# Designing a helical minibinder against Blastococcus maleylpyruvate isomerase

The binder covers a surface of Blastococcus maleylpyruvate isomerase made of loops and short stretches of helix, where acidic side chains lie among aromatic and aliphatic ones. The site also takes in the target's N-terminal segment. The binder has 78 residues and lays two helices across this surface.

Target sequence: MFSWLRRREQDEPEIPGMVTSRRRRRDEQPAGPHPALRSTLHHAVLNDTWLFDITEGGFVDAPGTWGPLDPQDCSAQLLRWFDAGLVELHQDDDPSGEALTDPAVDLDYEAADLPLIPFGEARALLADPGRWTDETPDGFAVPVPTERGRDTPVDRWP

Starting binder sequence: MSREEFIRRTLFKIVHAQRMLARNERNLAINRAEAAESRAAGTATPESERDDEWIDRYFRFFVEFFRRRIRALEALLQ

The two are predicted to dock like this:
């Protein structure tokens, strides 16, 4: 049932975000994105993570991460996956908390079941990380793997 | 942000974390049941058992991650 986790790569980090930073800090401090950027964003995409949570450090503070990621680097990486057809955006519910006050709302749902954000609007939102805040509905957009994304081994995501 | 809005948004984040916790717990149980079924049917291979173990560690990691996150978010409301 979980073949989408690509139960294949012996080279994959044992657990996402647990790649040791000490060795990389000493040997690999190139200009450019944080070494854990891709693995952290993959896990965010797999765990129904809001855009604001990606940049405001909630998810990126998971064990083994090196703190907040640069929003521009996150934007560039998510756009690469989006343009490759691997990720789409869904709009999570009312940020005013209406879901918490309505007993008829089923809180056991998945982001893939939420309304799809149209392609052009999704791309514009991914291109503008300044909009990824928990103060507007934009920040509650959730990246989700597409069918192609679920069928693509993680090491082939660009 | 007002205190009332902060509380509301924090509660919304807690509910989301509870959903993710439940999903990872469910998937952990499913993976274990499928692995046990394969062993009982004699269809398990060393490779499939290695994959099952990796997937088990993956779900256990996120079960603990969301448990810690819920506790941290709840602490913000005290």
């Amino acid at each position: 049932m979980f073949s989408w986790l690509r139960r294949r790569e012996q080279d994959e980090p044992e657990i996402p975000g647990m790649v040791t930073s000490r060795r990389r800090r000493r040997d690999e401090q190139p200009a450019g994105p944080h070494p854990a950027l891709r693995s952290t964003l993959h896990h965010a995409v797999l765990n129904d993570t809001w855009l604001f949570d990606i940049t405001e450090g909630g998810f990126v503070d998971a064990p083994g991460t090196w703190g907040p990621l640069d929003p521009q680097d996150c934007s560039a990486q998510l756009l690469r996956w989006f343009d490759a057809g691997l990720v789409e955006l869904h709009q999570d519910d009312d940020p005013s908390g209406e879901a918490l006050t309505d007993p008829a709302v089923d809180l056991d749902y998945e982001a893939a079941d939420l309304p799809l954000i149209p392609f052009g609007e999704a791309r514009a939102l991914l291109a503008d990380p300044g909009r990824w805040t928990d103060e507007t509905p934009d920040g509650f957009a959730v990246p989700v793997p597409t069918e192609r994304g679920r069928d693509t081994p993680v090491d082939r995501w660009p | 942000m007002s205190r009332e809005e902060f509380i509301r948004r924090t509660l919304f984040k807690i509910v989301h974390a509870q959903r993710m916790l439940a999903r990872n717990e469910r998937n952990l149980a499913i993976n274990r049941a499928e692995a046990a079924e394969s062993r009982a049917a004699g269809t398990a291979t060393p490779e499939s058992e290695r994959d099952d173990e990796w997937i088990d560690r993956y779900f256990r990691f996120f079960v603990e991650f969301f448990r810690r996150r819920i506790r941290a978010l709840e602490a913000l409301l005290q």

All structures and binding outcomes here come from computation, not measurement. Each mutant is built on the current lead, the best design so far, and compared with it. Its replacements carry forward only if it becomes the new lead.

## Helix 1 and the central loops

The first mutant combines R9Q and F66M. In the starting binder, R9 on helix 1 lies against target P95 and D134 and hydrogen-bonds to the D134 backbone, while F66 on helix 2 touches target N47. With both replacements in place, the binder is predicted to underperform the starting design. Q9 keeps the backbone bond and meets target F140, but M66 only grazes target F59. Losing either a positive charge near an aspartate or the aromatic packing could be responsible.

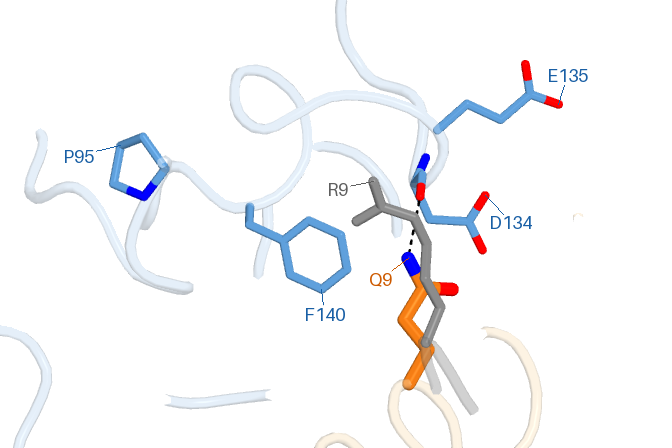
R9Q, with the old side chain in gray, the new one in orange and target P95, D134, E135 and F140 in blue. Here and below, any dashes link polar atoms that lie close in one sampled model; the discussion ignores those that don't recur across predictions.

E5R and F12R both fall on helix 1. E5 has no lasting target contact, and F12 rests on target W50, L100 and F140. Grafting the pair onto the current lead greatly improves its predicted grip, and this mutant becomes the lead. R5 forms salt bridges with target D134 and E135. R12 still lies against target W50 and F140 and adds a hydrogen bond to the P95 backbone. Arginine probably suits this acidic region because it offers both a long chain for packing and a positive tip.

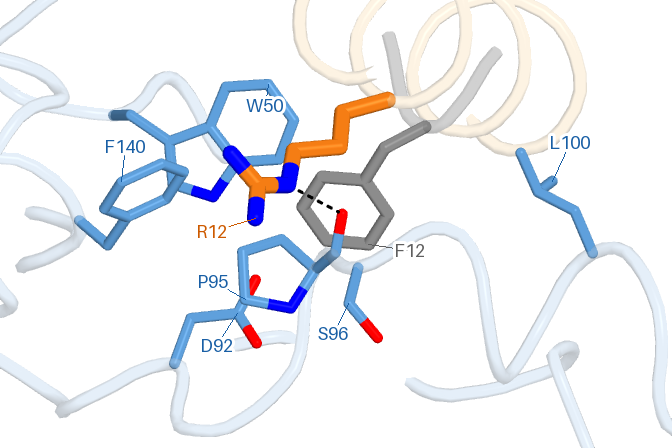
F12R among target W50, P95, S96, L100 and F140.

H16Y and M20A alter the middle of helix 1. H16 hydrogen-bonds to the backbone of target N47 and D48 and touches W50, while M20 covers the same N47 and D48. Should these replacements be made, recognition of the target is expected to deteriorate sharply. Y16 bonds to target D92 instead of the backbone, and A20 reaches only target N47. This loop may need histidine's compact bonding geometry, methionine's reach, or both.

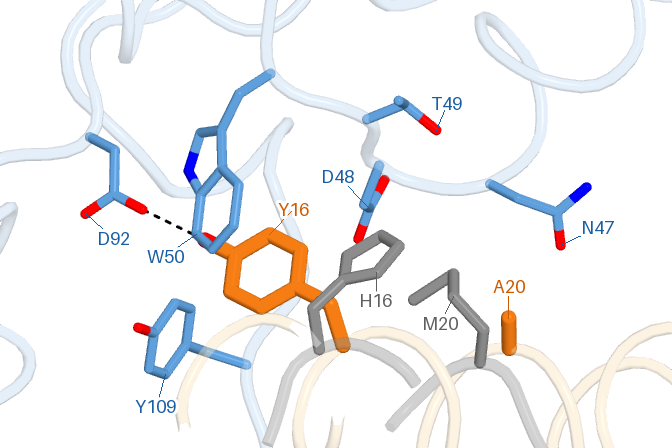
H16Y and M20A beside target N47, D48, W50 and D92.

R19A and F59A shorten a side chain on each helix. R19 pairs with target D48 and lies along L107 and Y109; binder F59 touches target F2 and L5. Calculations indicate that the pair is roughly neutral toward complex formation, so the lead stays. A19 retains target L107, and A59 has no lasting contact. New contacts from binder H16 and R23 to target Y109 may offset the losses.

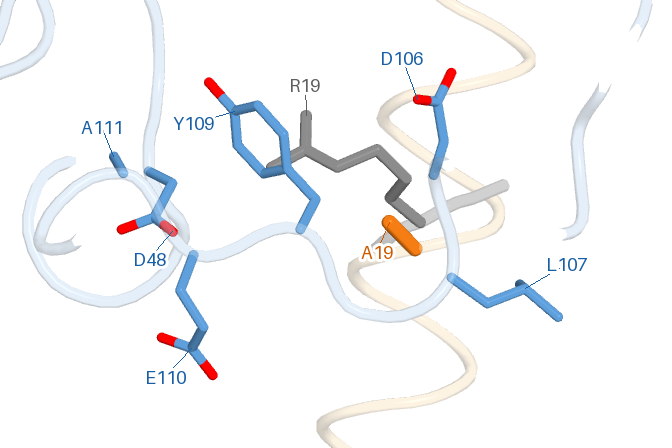
R19A near target D48, L107 and Y109.

The next mutant carries K13E, H16E and I55L. K13 forms salt bridges with target D53 and E56, H16 bonds to the target's N47 and D48 backbone, and I55 touches target F2 and L5. Predicted engagement of the target wanes steeply. The binder cannot be placed reliably, so its new contacts are unknown. Repulsion between the added glutamates and the target's acidic residues is a plausible cause.

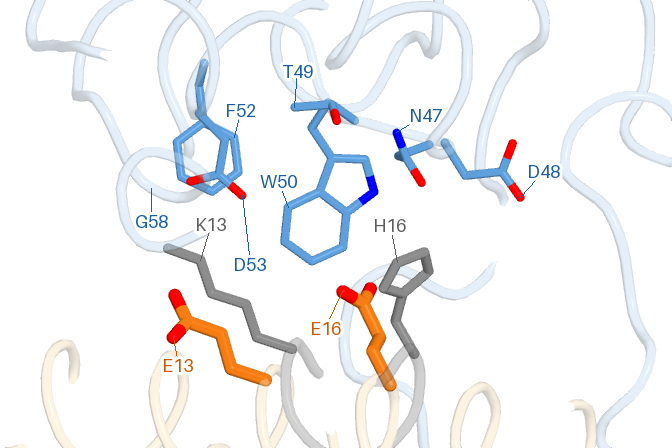
H16E and K13E, shown with target N47, D48, W50, F52 and D53.

R5Q, M20P and R57L come together. R5 pairs with target D134 and E135, M20 covers target N47 and D48, and R57 brushes target P13 and I15. With these in place, the binder is predicted to fall far short of the current lead. Q5 loses the salt bridges, P20 touches only target N47, and L57 makes no stable contact. Proline probably strains helix 1, and the lost charge at position 5 may add to the cost.

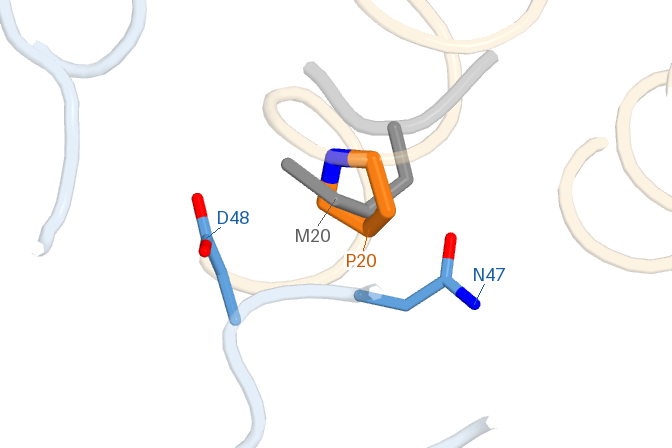
M20P next to target N47 and D48.

K13V and R23D replace basic residues on helix 1. K13 touches target F52 and pairs with D53 and E56; R23 pairs with target D48 and E110 and bonds to the L46 backbone. Grafting both onto the current lead greatly loosens its modelled grip. No dependable bound arrangement emerges, but the result fits a need for positive charge facing these carboxylates.

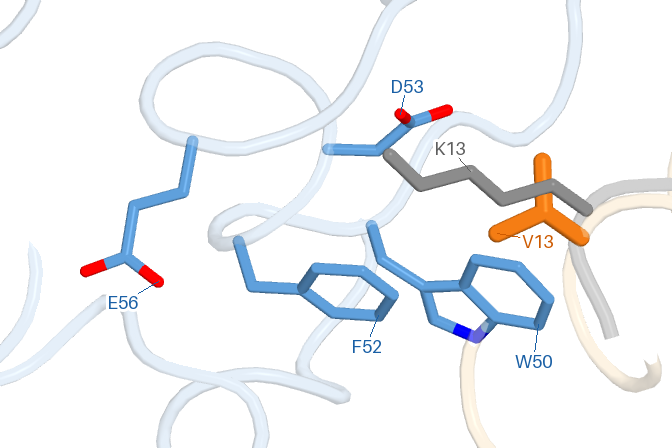
K13V, shown with target W50, F52, D53 and E56.

## The flanks and the target's N-terminal segment

R5E, A33R and D51E are spread along the binder. R5 pairs with target D134 and E135, A33 has no regular partner, and D51 on helix 2 pairs with target R6. Should all three be made, recognition is predicted to deteriorate. E51 preserves its salt bridge and R33 stays free of the target, whereas E5 loses its partners. The charge reversal at position 5 is therefore the likeliest cause.

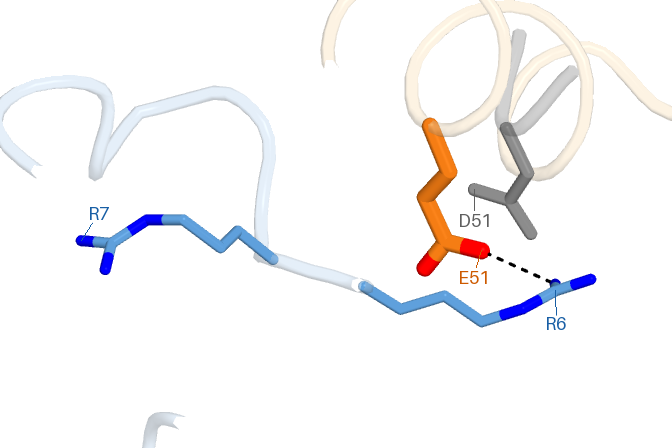
D51E beside target R6 and R7.

Another mutant joins E34K, D51L and R69L. E34 bonds to the backbone of target M1, D51 pairs with target R6, and R69 pairs with target D53 and bonds to the G58 backbone. Calculations indicate that the set disfavors complex formation. K34 just skims target M1, L51 leans on target R6, and L69 shifts to target A62. Each site gives up a polar interaction, which the remaining packing apparently fails to repay.

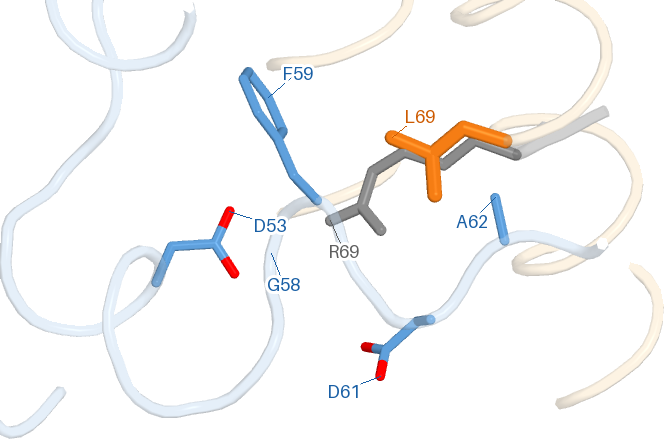
R69L near target D53, G58 and A62.

V15R and W54R put an arginine on each helix. V15 touches target L100, while W54 lies against target R7, P13 and I15 and bonds to the L5 backbone. Predicted engagement of the target intensifies, and both replacements enter the lead. R15 hydrogen-bonds to the backbone of target D102, R54 keeps contact with target R7, and binder R57 gains a salt bridge to target E14. The new polar contacts, or simply more positive charge against an acidic target, may explain the gain.

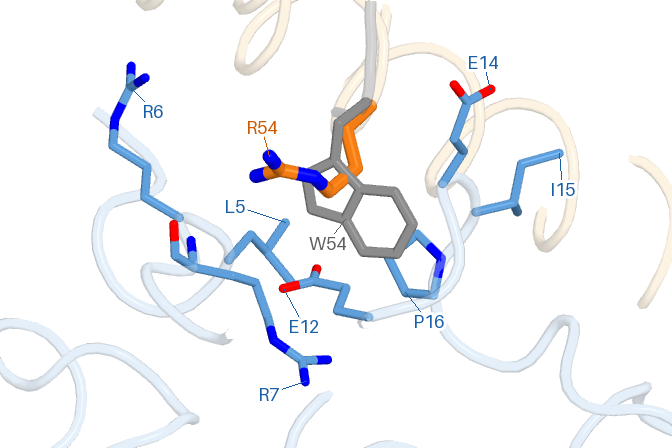
W54R alongside target L5, R7, E14 and I15.

H16K is paired with F61W. H16 bonds to the backbone of target N47 and D48, and F61 rests on target A62 and P63. With both in place, the binder is expected to underperform the current lead. K16 gains a salt bridge to target D92 but loses the N47 backbone bond, and W61 moves to target I15, P16 and M18. Tyrosine at position 16 loses the same bond, which suggests that histidine's fit matters more than added charge.

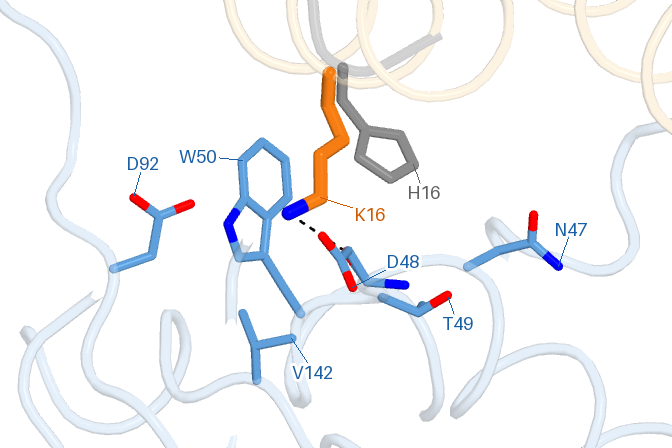
H16K among target N47, D48, W50 and D92.

N31W, I55R and Y58V face the target's N-terminal segment. N31 touches target F2; I55 touches target F2, L5 and R6; and Y58 touches target L5, P16 and H43. Grafting them onto the current lead leaves its predicted grip about the same, and they are not kept. W31 meets target M1, while R55 and V58 both lie on target L5, with R55 bonding to its backbone. This edge seems to accept varied side chains.

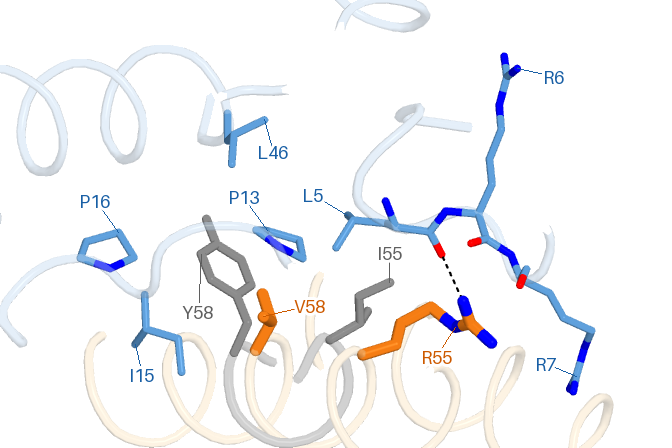
Y58V and I55R near target L5, R6 and P16.

## The target loop around L107 and Y109

One mutant here combines R19Y and I55V. R19 pairs with target D48, lies along L107 and Y109, and bonds to the Y109 backbone; I55 touches target F2, L5 and R6. Should both be made, recognition is expected to deteriorate. V55 keeps the same partners. Y19 settles against target L100, L107 and Y109 without arginine's polar bonds, and binder R15 loses its bond to target D102. The ring may be disturbing the fit of this loop.

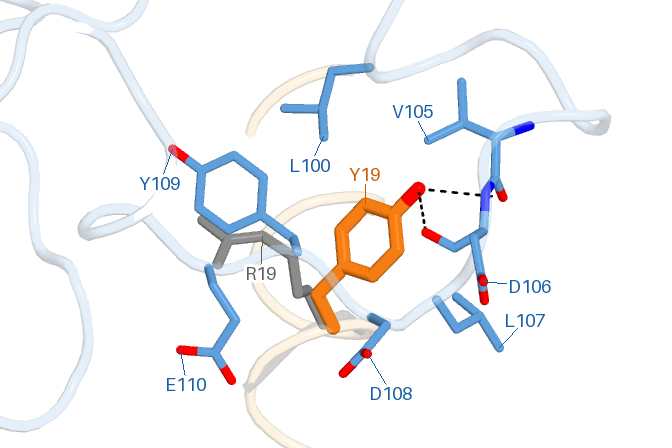
R19Y against target L100, L107 and Y109.

R19V changes the same arginine, with its links to target D48, L107 and Y109, and comes with F62E, where phenylalanine rests on target H43 and F59. Calculations indicate little net effect on complex formation, and the lead is unchanged. V19 still touches target L107 and Y109, and E62 hydrogen-bonds to target H43 and N47. Either the R19 salt bridge is dispensable, as the alanine mutant also suggests, or E62 compensates for it.

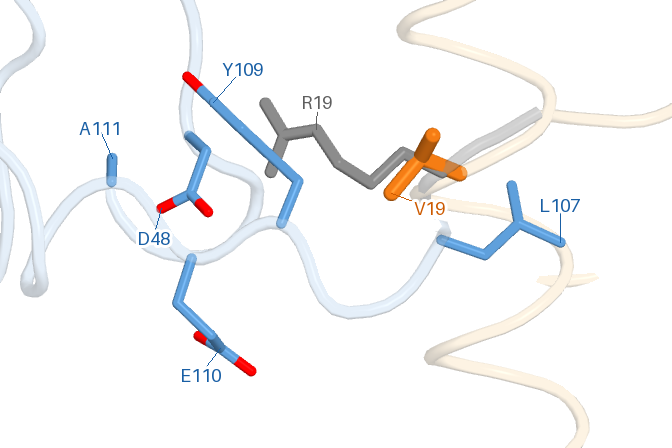
R19V beside target D48, L107 and Y109.

R19V next accompanies R12F. R12 lies against target W50, P95, S96, L100 and F140, and R19 again spans target D48, L107 and Y109. Modelled engagement by this mutant wanes sharply. F12 keeps most of the packing, V19 touches only target Y109, and binder R15 loses its bond to target D102. Because R19V is tolerated alongside F62E, suspicion falls on the lost charge at position 12, although no mutant isolates it.

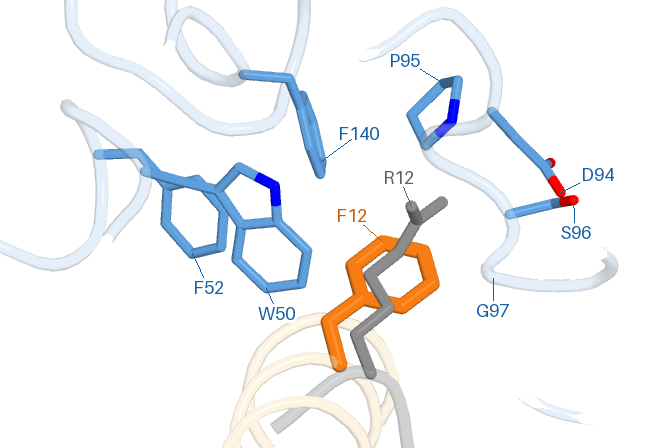
R12F among target W50, D94, P95, S96 and F140.

R19Y is also tested with F59R. R19 contacts target D48, L107 and Y109, and binder F59 sits on target F2 and L5. With this pair in place, the binder is predicted to trail the current lead. R59 finds no stable partner, Y19 again reaches target L100, and binder R15 again lets go of target D102. Alanines at both positions are tolerated in an earlier lead, so tyrosine's bulk is a likelier cause than the missing contacts, though R59 may contribute.

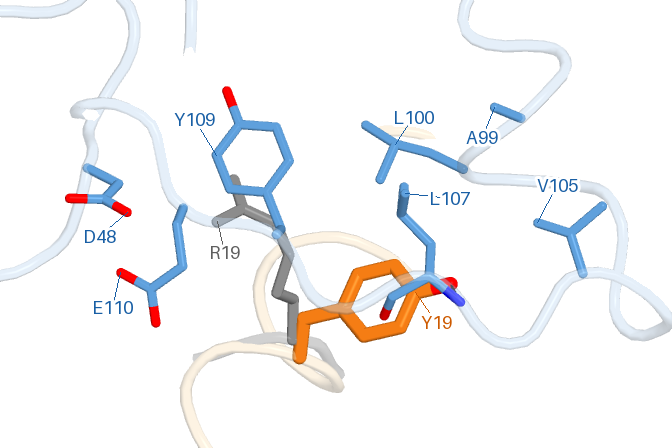
R19Y near target D48, L100, L107 and Y109.

## Helix 2 and the surface around target H43 and G58

R54H and R69Q lie far apart on helix 2. R54 touches target R7, and R69 pairs with target D53. Grafting them onto the current lead leaves its computed grip essentially unchanged, so neither is carried forward. H54 bonds to the backbone of target L5 and touches E12 and P13, while Q69 bonds to the backbone of target G58. These polar contacts seem able to stand in for those of the arginines.

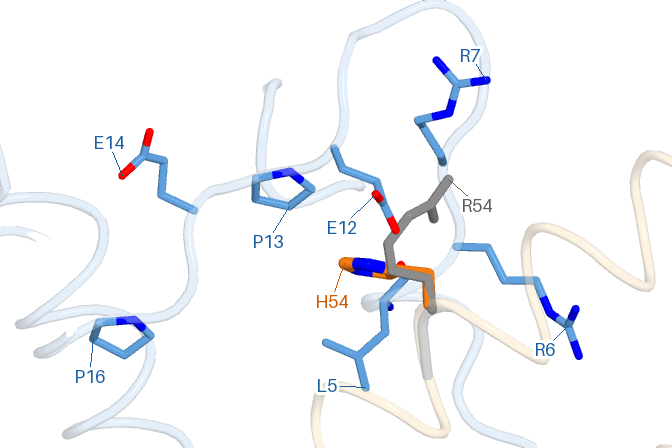
R54H alongside target L5, R7, E12 and P13.

N24H, F62E and E64W span both helices. N24 hydrogen-bonds to target N47, F62 rests on target H43 and F59, and E64 has no lasting contact. Should these be made, recognition is predicted to improve, and the mutant becomes the lead. H24 keeps the bond to target N47, E62 bonds to target H43, and W64 stays off the target. Binder R19 and R23 also gain hydrogen bonds to target Y109. The contacts do not single out which replacement helps.

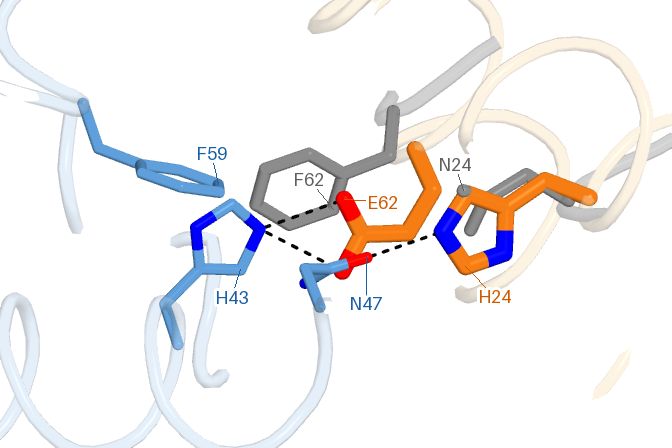
F62E and N24H with target H43, N47 and F59.

## What the target wants from a binder

The best design overall carries E5R, F12R, V15R, N24H, W54R, F62E and E64W. It is predicted to bind far better than the starting design, and its interface is modelled with confidence.

Best binder sequence: MSRERFIRRTLRKIRHAQRMLARHERNLAINRAEAAESRAAGTATPESERDDERIDRYFRFEVWFFRRRIRALEALLQ

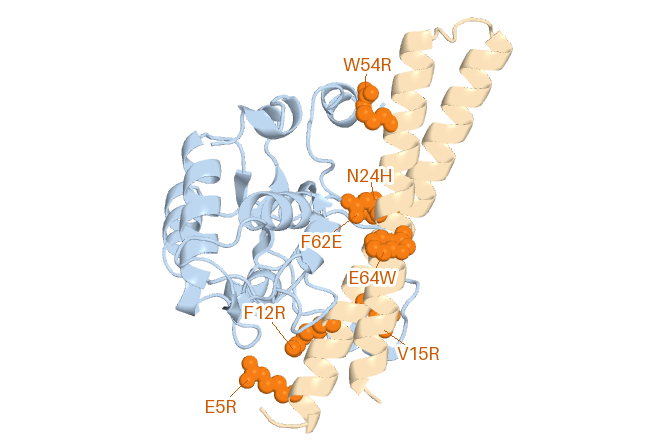
The whole final complex, with the target in pale blue, the binder in pale orange and side chains that differ from the start as orange spheres.

The predictions favor a positively charged helix 1, although every mutant changes several residues and individual roles remain inferences. The best supported choices are arginine at 5, facing target D134 and E135, and arginine at 12, which lies on target W50 and F140 while pairing with D94 and D134. Binder K13 and R23 extend this pattern toward target D53 and D48. At the target's N47 and D48 loop, the favored residues are histidine at 16 for backbone hydrogen bonds and methionine at 20 for packing.

Elsewhere the predictions allow more freedom. Binder position 19 accepts arginine, alanine or valine in the combinations tested, and positions 31, 54, 55, 58 and 59 tolerate some variety near the target's N-terminal segment. Arginine at 15 and glutamate at 62 appear in improved designs, and a hydrogen-bonding side chain seems preferable at 69. The predictions argue against acidic residues at 5, 13, 16 or 23, phenylalanine at 12, any tested substitute for H16, tyrosine at 19, and proline in the middle of helix 1.